Engineer: The target is the archaeal large ribosomal subunit protein uL23: MKNRQILKFTHLTEKAMNNVERLNELVFVADIKASKPEIKKAIEDEYKVKVIRINTTIDQKKRKKVTVRLSEDNPAIDIATRLGMI

The starting design is a 76-residue minibinder: SPAPTPEGIRAEEELRARVQEVATQEMGTRRERTELMYKALRVLKKIDRGEDFGREFEALVRAYDRLVADWRRRNQ

Computed backbone of the complex, before any changes:
């Protein structure tokens, strides 16, 4: 109960796959209560990457959708693969 | 996107399994893995679009199987 999972991953949609290739971006769902700083820190600490941009939106189902762009030194495809998103 | 076909579902499952195995065991060089992962992404997009993927899928499976076989030989 104290180990809250901030990020939830699923297989990439085609649109998300295009973002990985073209923009070096990942899209996933985060805990609705997680803030941008918390999400950024979780990603950077867990995967040893630099997040250069993070955006969040809340969809109609009250899910927090997160888009992160990684530095070019951190190919998003490598991270997506390790997370089972591909 | 179009409804998945049985062939597309099977191809997707087989490809994802190979991608995951190679990544988990860190088989081959980083460059080899990255090149194959981008090719896998392209095939997965074709499957999602309902486009013809058969020849490219077969070639990619052979490339993964060669990488795995080479890795196993060097590590055992």
């Amino acid at each position: 109960m104290k180990n809250r999972q901030i990020l939830k991953f699923t297989h990439l949609t085609e649109k998300a796959m295009n973002n990985v290739e073209r923009l070096n971006e990942l899209v996933f769902v985060a805990d609705i209560k997680a803030s941008k700083p918390e999400i950024k820190k979780a990603i950077e600490d867990e995967y040893k990457v630099k997040v250069i941009r993070i955006n969040t939106t809340i969809d109609q189902k009250k899910r927090k959708k997160v888009t992160v762009r990684l530095s070019e030194d951190n190919p998003a495809i490598d991270i997506a693969t390790r997370l089972g998103m591909i | 996107s179009p409804a998945p076909t049985p062939e597309g579902i099977r191809a997707e499952e087989e490809l994802r399994a190979r991608v995951q195995e190679v990544a988990t065991q860190e088989m081959g060089t980083r460059r080899e893995r990255t090149e194959l992962m981008y090719k896998a992404l392209r095939v997965l997009k074709k499957i999602d679009r309902g486009e013809d993927f058969g020849r490219e899928f077969e070639a990619l499976v052979r490339a993964y199987d060669r990488l795995v076989a080479d890795w196993r030989r060097r590590n055992q």

How does it sit?

Analyst: It has no reliable placement on the target. Every structure and outcome here is predicted rather than measured. Each trial edits the best binder so far, the template, and is judged against it.

Engineer: Would the Y38I variant hurt the binder's grip?

Analyst: Yes, it is predicted to weaken binding. An aromatic ring on helix 2 becomes a smaller, branched side chain, but neither version has a dependable pose to explain the loss.

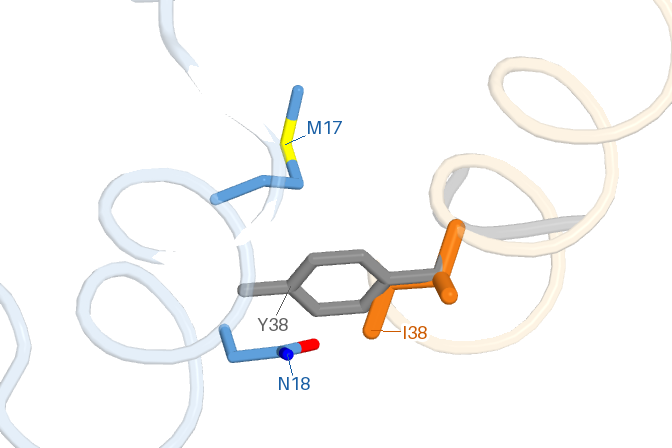
Y38I near target M17 and N18, with the old binder laid onto the new pose, the old side chain gray, the new one orange and target residues blue. Dashes in these pictures mark polar contacts in a single prediction; the discussion ignores those that don't recur across predictions.

Engineer: Does A23E raise, lower or preserve binding?

Analyst: It lowers predicted binding. Helix 1 gains a negative charge, and the binder's placement stays uncertain.

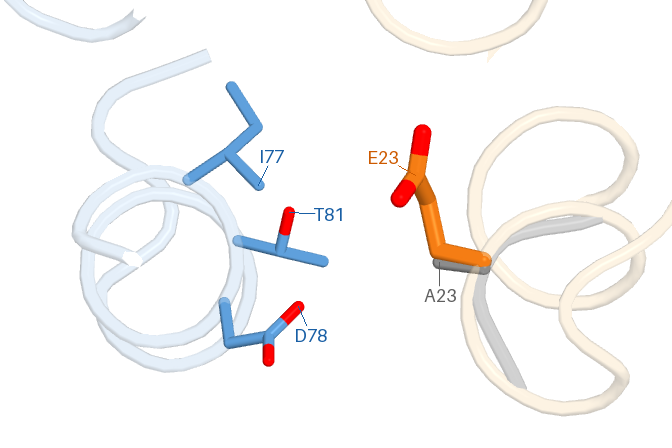
A23E with target I77, D78 and T81, the old binder overlaid on the new pose.

Engineer: Could R49Y weaken the interaction?

Analyst: Yes, it is expected to. Helix 2 trades a positive charge for an aromatic ring, with no trustworthy contacts to interpret.

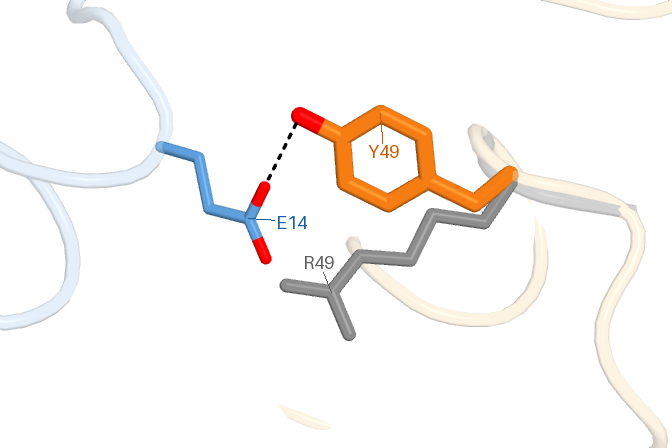
R49Y with target E14, the old binder overlaid on the new pose.

Engineer: Quick check on R16I with Y38L: gain, loss or wash?

Analyst: A predicted loss. Helices 1 and 2 each receive an aliphatic side chain, the pose stays unresolved, and the two effects can't be separated.

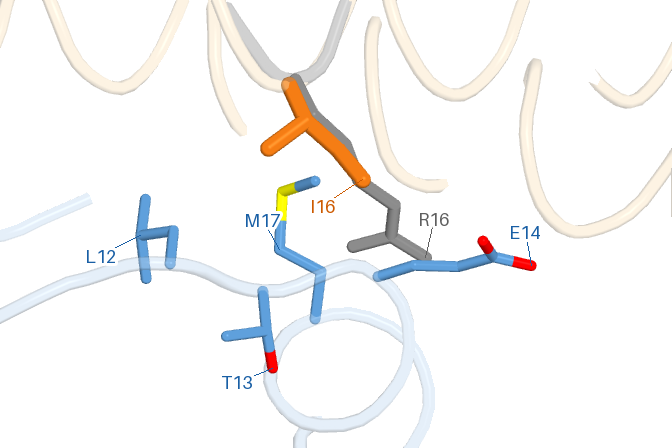
R16I with target L12, T13, E14 and M17, the old binder overlaid on the new pose.

Engineer: What is the expected outcome of R16F?

Analyst: Likely impaired relative to the template. Replacing this helix 1 arginine with a hydrophobic ring leaves the binder without a settled position.

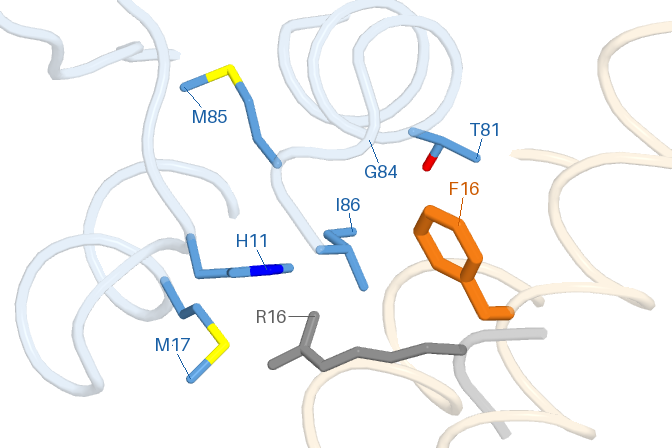
R16F with target residues including H11, M17 and I86.

Engineer: Does the L41H variant hold on more tightly?

Analyst: Seemingly not; its modelled grip loosens. Histidine makes this helix 2 position more polar, but there is no firm pose to show why that matters.

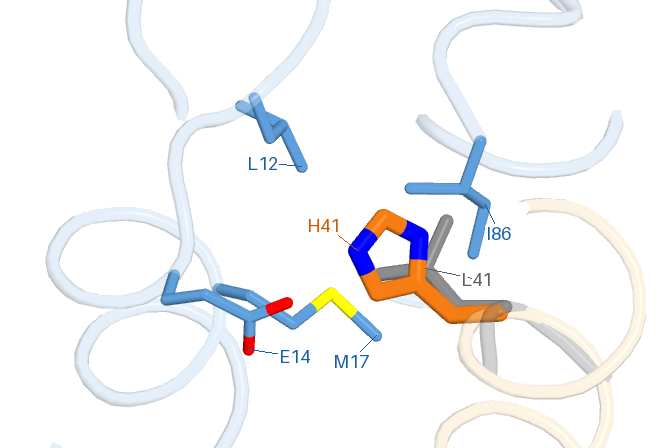
L41H with target L12, E14, M17 and I86, the old binder overlaid on the new pose.

Engineer: Would R16T hurt the grip?

Analyst: Yes, predicted binding weakens. With a short polar side chain here on helix 1, placement is still unclear. The starting design remains the template.

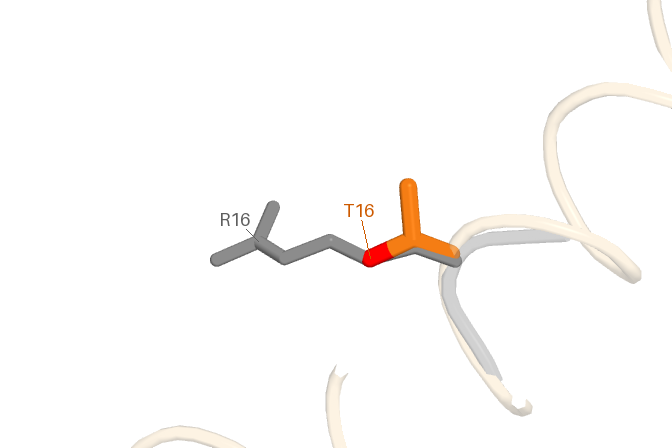
R16T, the old binder overlaid on the new pose, with no target residue close enough to draw.

Engineer: Does D48S raise, lower or preserve binding?

Analyst: It raises predicted binding and is carried forward. The previously unplaced binder now has a credible pose, with its helix 2 S48 hydrogen-bonding to target E14. Aspartate would plausibly repel that glutamate, whereas serine's neutral hydroxyl can donate a hydrogen bond to it.

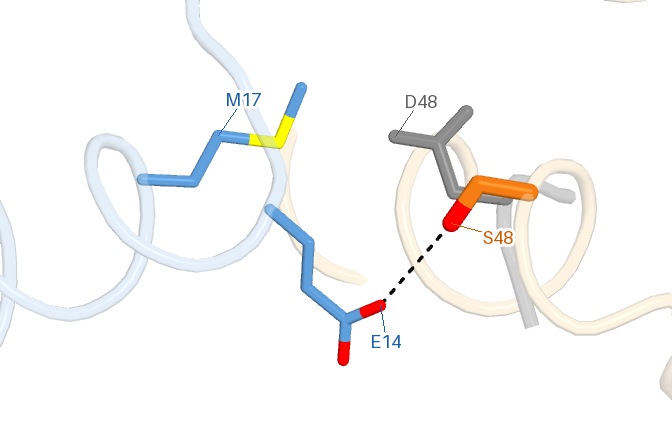
D48S with target E14 and M17.

Engineer: Could M37N weaken the interaction?

Analyst: Unlikely; it is predicted to strengthen it greatly, and joins the template. On helix 2, methionine lies against target I77, D78 and T81, while asparagine keeps only I77 and T81. A shorter polar side chain may suit this partly polar patch, though the contacts don't explain so large a gain.

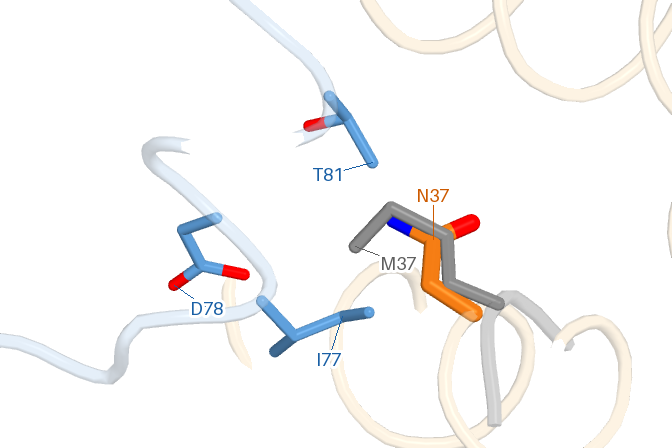
M37N with target I77, D78 and T81.

Engineer: A23L together with K45M: gain, loss or wash?

Analyst: A predicted gain, and both are kept. On helix 1, A23 only grazes target T81, whereas leucine rests against T81 and R82. On helix 2, K45 contacts target E14 and M17, hydrogen-bonds to N18 and forms a salt bridge with E21. Methionine gives up those polar bonds and packs against target E14, M17 and N18.

Elsewhere, binder S48 gains packing with target E14, and binder V19 loses target I86. Added nonpolar contact may outweigh the lost bonds, but neither edit can take the credit alone.

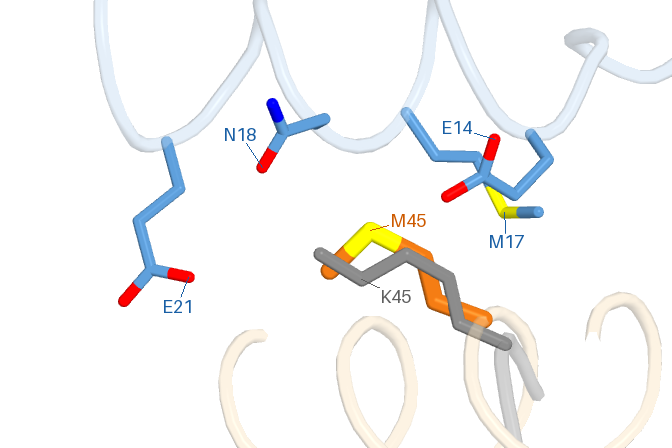
K45M with target E14, M17, N18 and E21.

Engineer: What is the expected outcome of A3P?

Analyst: Likely comparable to the template, which stays as it is. Neither alanine nor proline makes lasting target contact from this binder loop.

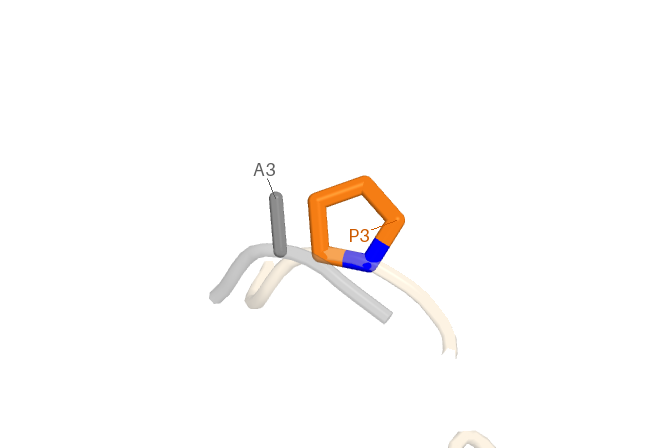
A3P, with no target residue close enough to draw.

Engineer: Does the variant with R16G and T34N hold on more tightly?

Analyst: Seemingly not; its predicted grip loosens sharply, so neither is kept. In the template, R16 on helix 1 leans against target H11 and I86, while T34 on helix 2 touches and hydrogen-bonds to target D78. With both edits, the binder has no dependable pose. Glycine removes a side chain and may destabilize the helix, and asparagine may miss threonine's bonding geometry. Either or both could be responsible.

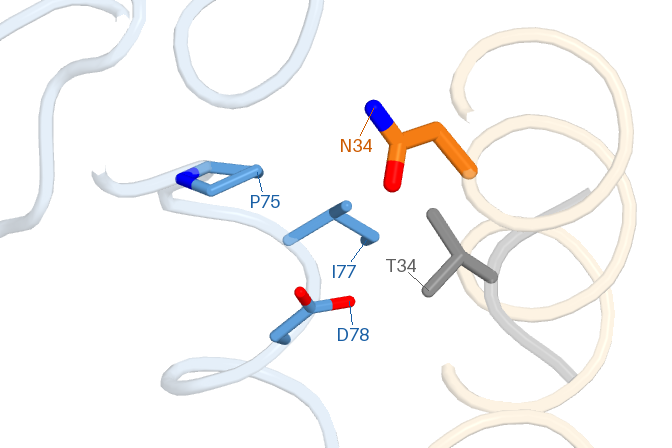
T34N with target P75, I77 and D78.

Engineer: Would L36F hurt the grip?

Analyst: No, it is predicted to improve it, and enters the template. Neither side chain at this helix 2 position steadily touches the target. However, binder N37 gains a hydrogen bond to target D78 and binder L44 reaches target I86, while binder M45 loses target E14. The larger ring may act indirectly, by adjusting how the helix sits.

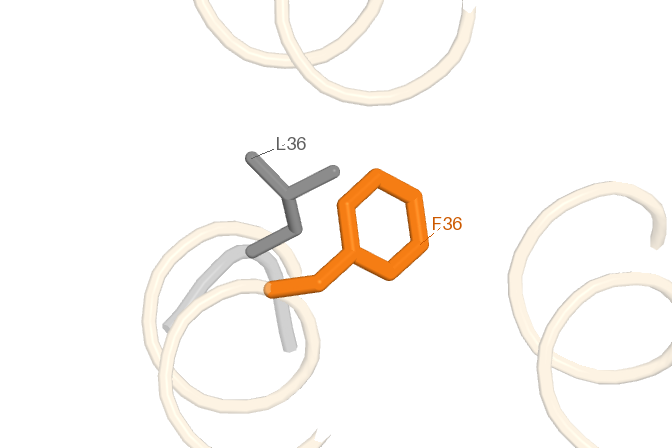
L36F, with no target residue close enough to draw.

Engineer: Does E13R raise, lower or preserve binding?

Analyst: It preserves predicted binding, and the template is unchanged. The charge reverses at a helix 1 position that has no consistent target contact before or after.

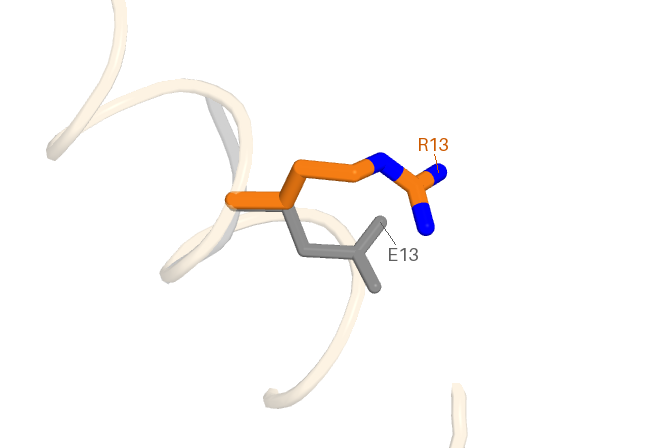
E13R, with no target residue close enough to draw.

Engineer: Could E35A weaken the interaction?

Analyst: Unlikely; computed binding stays similar, and the edit isn't kept. Neither residue engages the target from this spot on helix 2, so the charge seems dispensable.

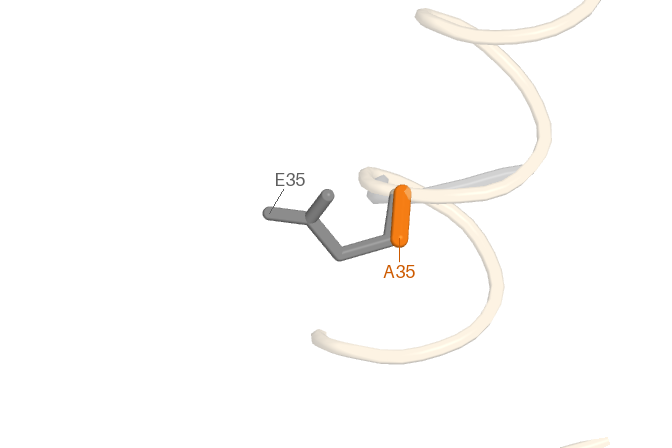
E35A, with no target residue close enough to draw.

Engineer: Quick check on R30S: gain, loss or wash?

Analyst: A predicted wash, so the template stands. Neither the long arginine nor the small serine holds a steady target contact from helix 2.

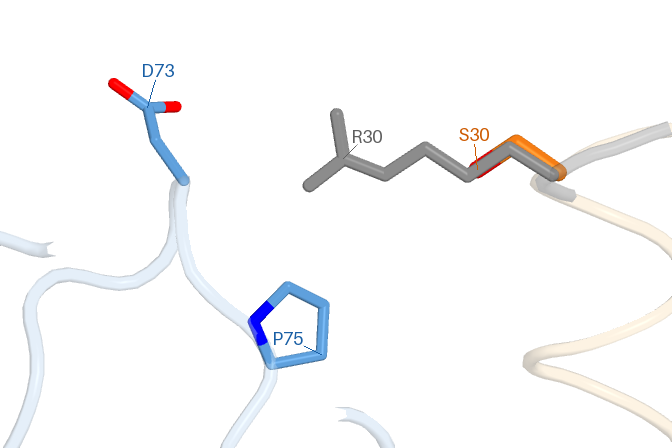
R30S with target D73 and P75.

Engineer: What is the expected outcome of L41I?

Analyst: Likely impaired, so leucine stays. From helix 2, L41 nestles against target M17, V20 and I77; isoleucine trades V20 for I86. Binder M45 regains target E14, but binder V19 loses target T81, binder L44 loses target I86, and binder N37 loses its hydrogen bond to target D78. Branching nearer the backbone may fit this hydrophobic patch less well and shift its neighbours.

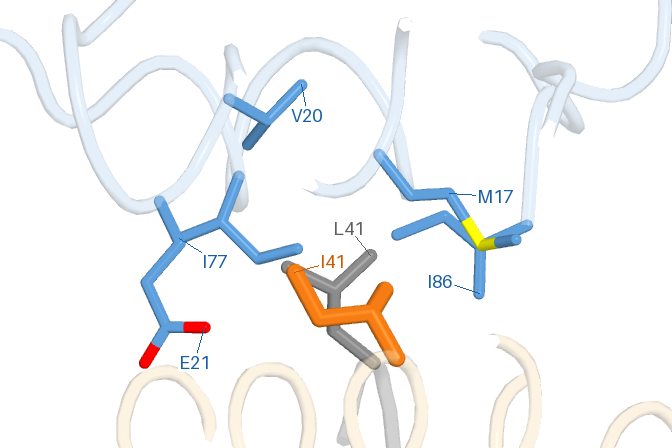
L41I with target M17, V20, E21, I77 and I86.

Engineer: Which design is best overall?

Analyst: The one carrying A23L, L36F, M37N, K45M and D48S. It has a confidently modelled interface and is predicted to bind far better than the start: SPAPTPEGIRAEEELRARVQEVLTQEMGTRRERTEFNYKALRVLMKISRGEDFGREFEALVRAYDRLVADWRRRNQ

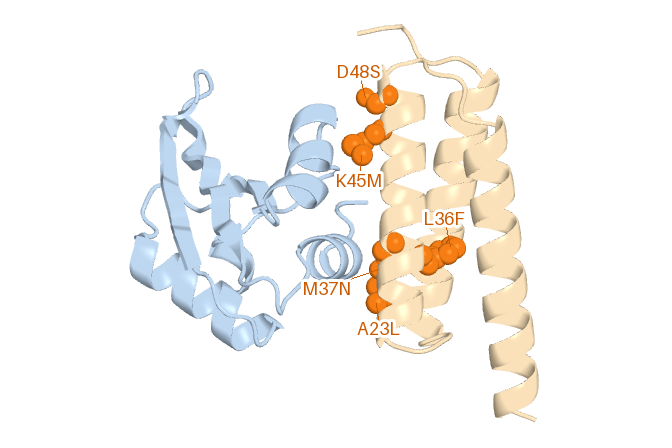
The final complex, with the target pale blue, the binder pale orange and side chains that differ from the start as orange spheres.

Engineer: What does this target want from a binder?

Analyst: The predictions favor a hydrophobic centre on helix 2. Binder L41 covers target M17, V20 and I77, flanked by binder Y38 on target E21 and I77, binder L44 on target M17 and I86, and binder M45 on target M17 and N18. Phenylalanine is favored at binder position 36, apparently indirectly.

Around that centre, they favor polar partners for the target's acids. Binder T34 and N37 hydrogen-bond to target D78, with N37 also bonding to target T81. Binder R42 and R49 form salt bridges with target E21 and E14 respectively, and the binder's small, neutral S48 sits against that same E14.

On helix 1, binder R16 lays its long side chain on target H11 and I86. Binder V19 and L23 supply nonpolar packing against target T81, whose backbone hydrogen-bonds to binder Q20.

The predictions argue against aspartate at binder position 48, methionine at 37, isoleucine at 41, and R16G combined with T34N. The other replacements tried at binder positions 16, 38, 41 and 49, and glutamate at 23, also fare worse, though without a reliable pose to show why.